User: How can an antibody grip a surface where greasy side chains lie among charged groups and exposed backbone? The target is dephospho-CoA kinase from Allisonella.

Target sequence: MFIIGLTGGIGSGKSTIASWFRDWHIPVIDGDKLAREAVNPGSPVLSILADAFGKEILSEEGTLKRRQLGQIVFQDKAKLSRLNQIMHPAIWHLVESRIKACKDAGEKLAVLDMPLLIEAGWQSRVDSVWVVYVSTEVQISRVMKRDGLKRSQVMAIMQNQIPVEEKLSYADVIINNEGSEENTRRQVLQELSKISEFTWQK

Starting antibody Fv: VH: EVQLVESGGGLIQPGGSLRLSCAASGFTFSDYSMSWVRQAPGKGLEWVSVILTYGITFYADSVKGRFTISRDNSKNTLYLQMSSLRAEDTAVYYCARQEYRIMAYWGQGTMVTVSS VL: DIQMTQSPFTLSASVGDRVTITCRASQSIGKKLNWYQQKPGKAPKLLIYAASNLQSGVPSRFSGSESGTDFTLTISSLQPEDFATYYCQQYLTVPYTFGQGTKVEIK

In silico complex, binder last:
């Protein structure tokens, strides 16, 4: 099975491209959904997180207080790194399970939709890395407009991510999303045809 | 037919400067990332630099700060501006078209000799 | 930087022989490895990309495989035109790095 790793910086419009894959009935493994699943009630990851960050991150019902955990790690780069060291293996285990399910169902192509694919070091675990690209200034502008944030707030969020230009050093496919939606869709379809042609011609 | 033709090589003294060109034809030049790869006489291959679509560049540490990759899409031409040349820069320099990061098409190379 | 360690440096073989060349990456690179053939005075020629995919126009006697960080190029029945130097190259990220090369010579 061929695996596309779909990634892009904040404000790149990656979610739009992920929605097209779903519309075309291509399996999409949603990394954000799996991250939430990794910390569902009863998960062994919750006790590890509580040991690392304090029991107050858990509710009386045993659910993760995501906002409180976010506040704890947002102010401390070392704590954010510790959180990622706990979370990344757990999320990847769920990703592997979904990859296996796709293979067992006879799927020839799947998309791993992972905003932090490269930051997690998972670029070597997919067959093709697709980076949804917009310039840094376009990222800032789109996030300010979308979320009502000040420029300084957007830049603070972006400092916790690999810069988009650096992500391109890992890209097998670059999808430019600075122009019209139609132009972006055409790029995606063109790149998909190269994979389909390659797979079928083998 | 994809064609890549390097030019601008020659004999240069240490500390000198030289600009290599790679003329491209048979494809839409602006759609592809382009690399320079070099090979010292009797030695292996060493990647030198890449310029991506949209003009983003990366360099090997051995040439960073001394070499500048550029492209002119209107002329279908890739360039390598080399400065502060050293004896260890002596090599055949190839340009290559990347299908993103897979170098399937190569020029025949141009020889750069850095010697007193 | 990702180091690529290629072996052997030189290999002597006869026409018809099965030839195996190995390449080891210093870290996980997935399947992001190319194999090139180079003849004296010529540019490298892409044989295999993504560890095991045969480039268009390359004879089927060439094949590639991987296990973890170990990569293998196999020539199932060596032909006279296959006497050349072979390079592996990782393309996970820059700097793109090559193995030192394997020269396949007539025994």

Advisor: It has to cover nonpolar patches while giving partners to the polar groups it buries. Every structure and binding outcome here is computed, with nothing measured. Numbering is sequential along each chain. HC and LC mark the antibody's heavy and light chains, and unmarked residues are the target's. Each mutant is compared with the parent sequence, the best design so far.

User: What does HC Tyr54→Arg do in CDR-H2?

Advisor: Predicted affinity falls sharply. The tyrosine lies against Tyr133, Ile174 and Asn176, whereas the mutant cannot be placed reliably. A flexible cation is probably a poor replacement for a ring on these strand residues.

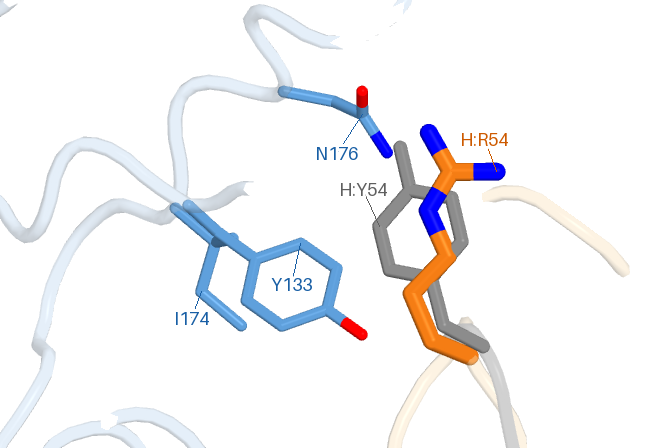
HC Tyr54→Arg, overlaid on the parent's pose near Tyr133, Ile174 and Asn176, with the old side chain gray, the new orange and target residues blue. Here and below, any dashes link polar atoms that lie close in one sampled model; the description keeps to bonds found in a majority of the models.

User: And HC Tyr100→Asp in CDR-H3?

Advisor: The calculation disfavors it. The tyrosine covers Val173, and with aspartate the binding geometry becomes uncertain. A short carboxylate plausibly suits this nonpolar neighbor badly.

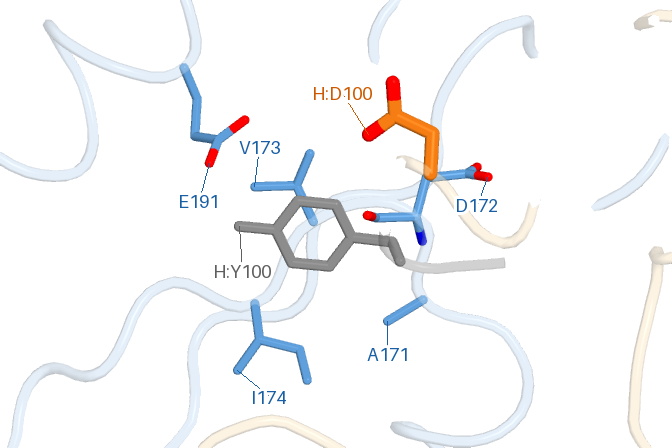
HC Tyr100→Asp near Asp172, Val173 and Glu191.

User: What about HC Arg101→Tyr with LC Ile29→Gln and LC Val94→Thr?

Advisor: Computed binding goes down. The arginine, in CDR-H3, hydrogen-bonds to the backbone of Ser169, Tyr170 and Ala171 and forms a salt bridge with Asp172. LC Ile29 and LC Val94 only graze Ser124 and Ser169, respectively. No dependable pose emerges, and the loss cannot be assigned to any one substitution.

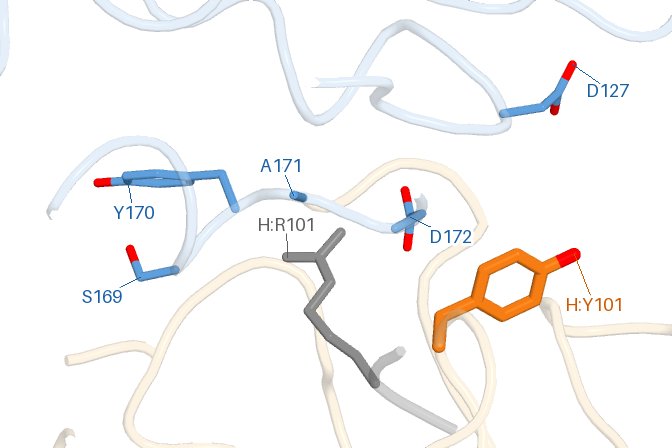
HC Arg101→Tyr, overlaid on the parent's pose near Ser169, Tyr170, Ala171 and Asp172.

User: How does HC Phe58→Tyr fare?

Advisor: The predicted effect is strongly negative. This CDR-H2 ring rests against helical Ser169, and adding a hydroxyl leaves the pose unresolved. There may be no room or partner for that group.

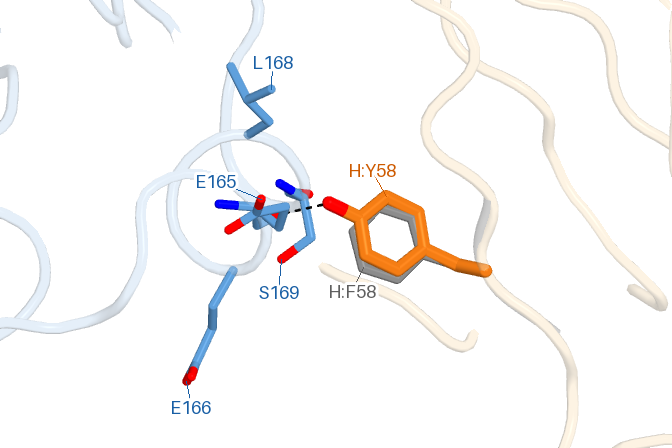
HC Phe58→Tyr near Glu165, Leu168 and Ser169.

User: And LC Lys31→Arg in CDR-L1?

Advisor: It is heavily disfavored by the calculation, and the mutant's placement is uncertain. The lysine only brushes Ser124 and the charge is preserved, so the contacts do not explain this.

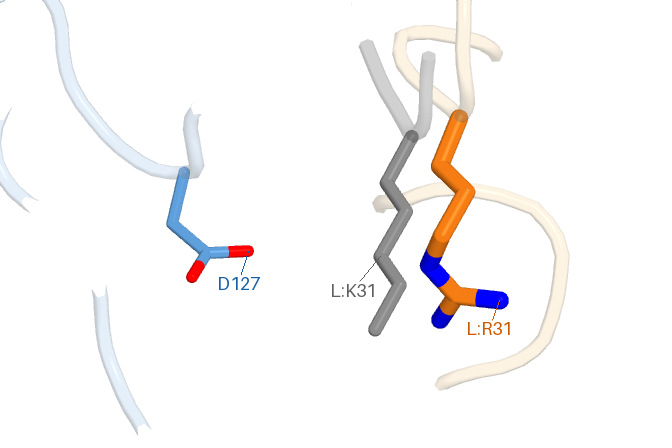
LC Lys31→Arg near Asp127.

User: What happens with HC Leu52→Met?

Advisor: Predicted affinity rises. At this CDR-H2 position leucine touches Leu168, while methionine meets Ile174. Its unbranched, flexible chain may fit the hydrophobic patch more closely. This mutant becomes the parent sequence.

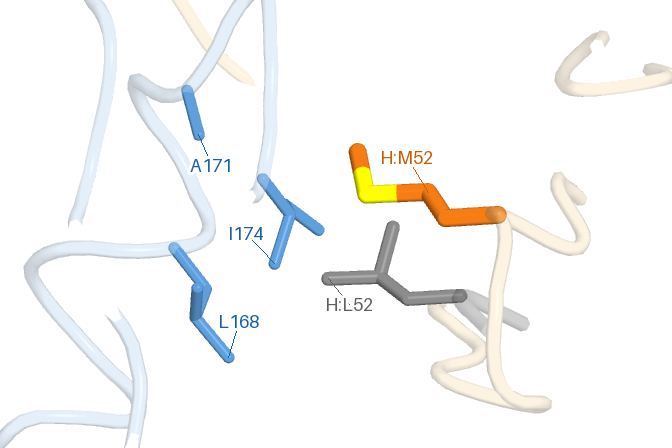
HC Leu52→Met among Leu168, Ala171 and Ile174.

User: What about its neighbor, HC Thr53→Tyr?

Advisor: Computed binding goes down steeply. Threonine has no consistent target contact, and tyrosine hydrogen-bonds to Glu191. Despite this and some gains elsewhere, HC Met52 leaves Ile174, and HC Tyr54 loses Asn176 and a hydrogen bond to Gln187. The bulky ring seems to displace its neighbors.

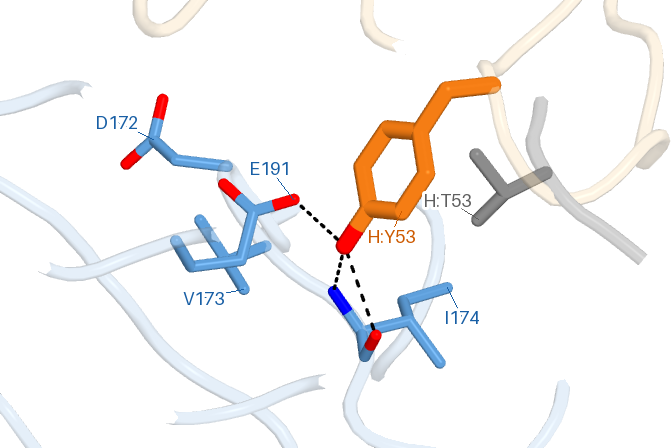
HC Thr53→Tyr near Val173, Ile174 and Glu191.

User: And HC Tyr100→Phe?

Advisor: The calculation favors it. Both rings contact Val173, Lys194 and Ile195, between a strand and a helix. Shedding the hydroxyl probably makes burial cheaper, consistent with aspartate's poor showing here. The substitution joins HC Met52 in the parent sequence.

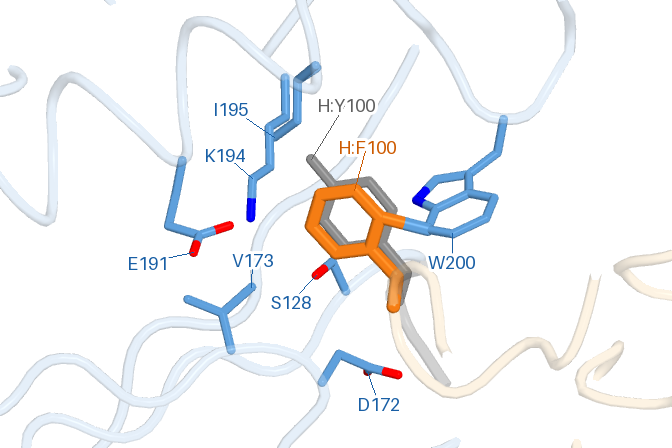
HC Tyr100→Phe among Val173, Lys194 and Ile195.

User: How does HC Thr53→Tyr behave in this background?

Advisor: Predicted affinity falls a long way. Unlike threonine, the tyrosine touches Val173 and hydrogen-bonds to Glu191 and the Ile174 backbone. Yet HC Met52 again loses Ile174, and HC Tyr54 loses Asn176 and its Gln187 bond. The new contacts apparently cannot repay that disruption.

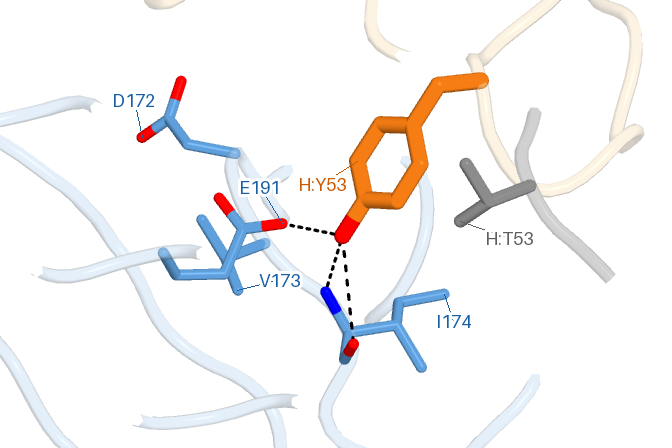
HC Thr53→Tyr beside Val173, Ile174 and Glu191.

User: What about HC Asp31→Asn, HC Tyr54→His and HC Ile56→Phe together?

Advisor: The predicted effect is positive. In CDR-H1, asparagine trades aspartate's hydrogen bond with Gln190 for simple contact and keeps its backbone bond to Lys194. Histidine retains the Asn176 contact and Gln187 bond and adds a hydrogen bond to the Ile174 backbone, perhaps because its compact ring can both donate and accept. Phenylalanine offers a broader face to the same Tyr133, Leu168 and Ile174 that isoleucine touches. Their individual contributions are unknown, and all three enter the parent sequence.

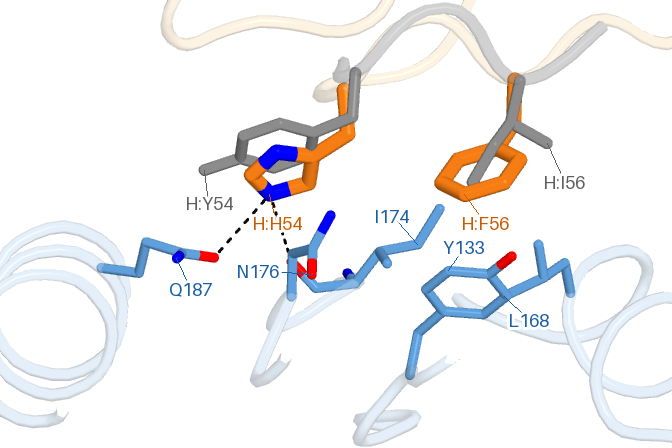
HC Tyr54→His and HC Ile56→Phe near Tyr133, Leu168, Ile174, Asn176 and Gln187.

User: And HC Ser33→Tyr with HC His54→Arg and HC Phe56→Val?

Advisor: This mutant is strongly disfavored by the calculation. Tyrosine bonds to the Ile174 backbone, where serine has no lasting contact. Arginine stays near Asn176 and Gln187 but lacks histidine's hydrogen bonds, and the smaller valine loses Tyr133. The result echoes the earlier arginine at HC position 54, though any of these substitutions could contribute.

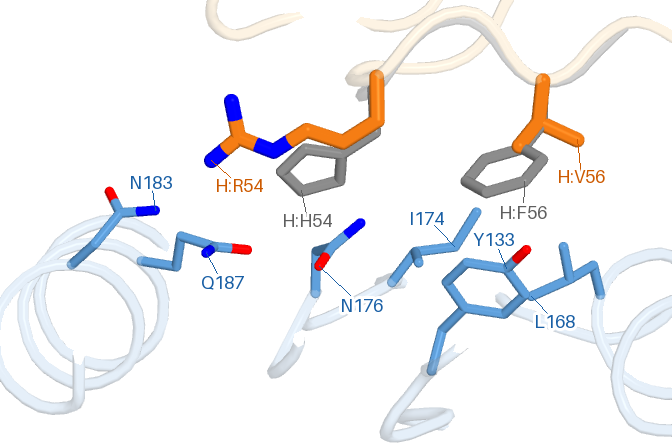
HC His54→Arg and HC Phe56→Val near Tyr133, Ile174, Asn176 and Gln187.

User: What comes of HC Thr53→Tyr with LC Leu92→Ile and LC Pro95→Arg?

Advisor: Computed binding goes down. In CDR-L3, isoleucine keeps leucine's contacts with Gln123 and Ser124, and neither proline nor arginine consistently reaches the target. Tyrosine again bonds to Glu191, while HC His54 loses Asn176, and HC Asn31 and HC Tyr32 lose Lys194. Crowding by the tyrosine would fit its earlier behavior, but is not isolated here.

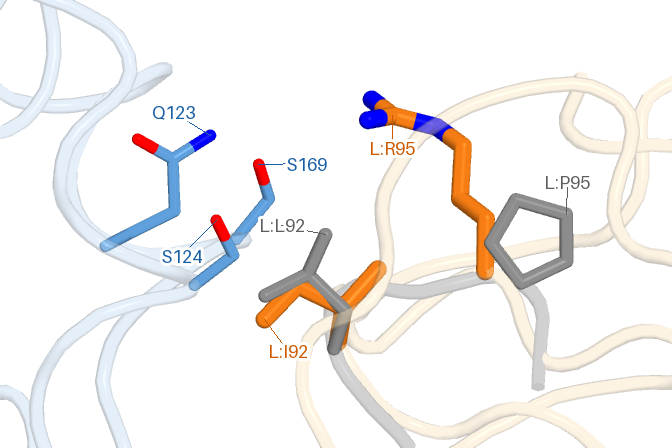
LC Leu92→Ile and LC Pro95→Arg near Gln123, Ser124 and Ser169.

User: How about LC Gly30→Glu in CDR-L1?

Advisor: The predicted effect is large and negative. Glycine skims Ser124, whereas glutamate lies against Ser124 and Arg125. HC Arg101 gains a salt bridge with Asp172, but LC Lys32 loses its own, HC Phe100 leaves Val173, and HC Glu99 leaves Phe198. Adding a side chain here may shift the whole antibody.

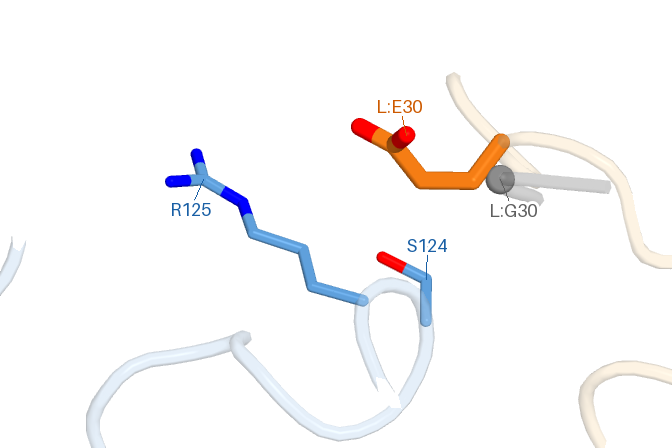
LC Gly30→Glu beside Ser124 and Arg125.

User: And HC Arg101→Tyr alone?

Advisor: Predicted affinity is essentially unchanged, and the parent sequence stays. Arginine's backbone bonds to Ser169, Tyr170 and Ala171 disappear, HC Phe100 leaves Val173, and LC Lys32 loses its bond to Asp127. Instead, tyrosine meets Phe2 and Phe198, and HC Phe100 also reaches Phe2. Aromatic contact may offset the losses, so the arginine appears replaceable in this background.

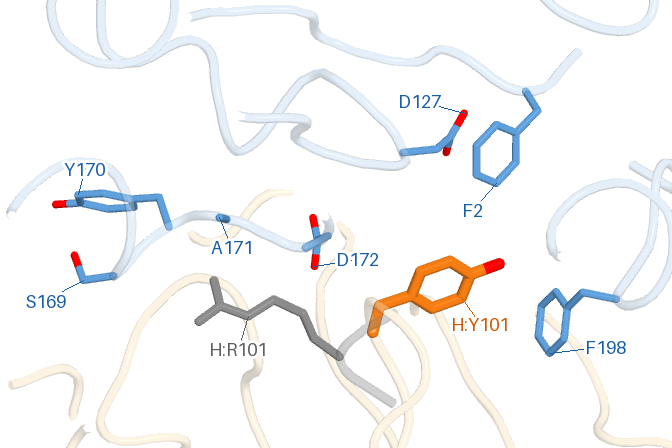
HC Arg101→Tyr with Phe2, Ser169, Tyr170, Ala171, Asp172 and Phe198.

User: Which design comes out best overall?

Advisor: The one carrying HC Asp31→Asn, HC Leu52→Met, HC Tyr54→His, HC Ile56→Phe and HC Tyr100→Phe, with LC unchanged. Its predicted affinity is far above the starting design's, and its interface is modelled with confidence.

Final sequence: VH: EVQLVESGGGLIQPGGSLRLSCAASGFTFSNYSMSWVRQAPGKGLEWVSVIMTHGFTFYADSVKGRFTISRDNSKNTLYLQMSSLRAEDTAVYYCARQEFRIMAYWGQGTMVTVSS VL: DIQMTQSPFTLSASVGDRVTITCRASQSIGKKLNWYQQKPGKAPKLLIYAASNLQSGVPSRFSGSESGTDFTLTISSLQPEDFATYYCQQYLTVPYTFGQGTKVEIK

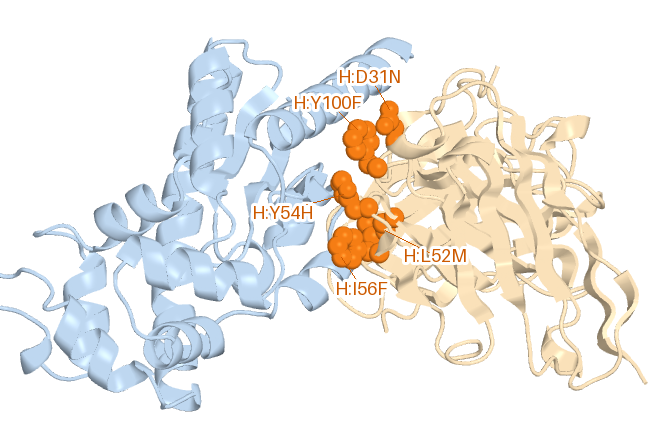
The final complex, with the target pale blue, the binder pale orange and side chains that differ from the start as orange spheres.

User: So what does this target want from a binder?

Advisor: The predictions favor nonpolar cover in two regions. HC Met52, HC Phe56 and HC Phe58 spread over Tyr133, Leu168, Ser169 and Ile174, while HC Phe100 sits against Val173, Lys194, Ile195 and Phe198. Methionine is preferred to leucine at HC position 52, and phenylalanine to tyrosine at HC positions 58 and 100.

The favored design also supplies polar partners. The compact ring of HC His54 bonds to Gln187 and the Ile174 backbone, and positively charged LC Lys32 pairs with Asp172 and the backbone of Val126 and Asp127. HC Arg101 engages the backbone from Ser169 to Ala171, although tyrosine does about as well through different contacts.

The calculations argue against arginine at HC position 54 or LC position 31, and aspartate at HC position 100. They also favor keeping HC Thr53 and LC Gly30 small, since the larger replacements tried make new contacts at the expense of established ones.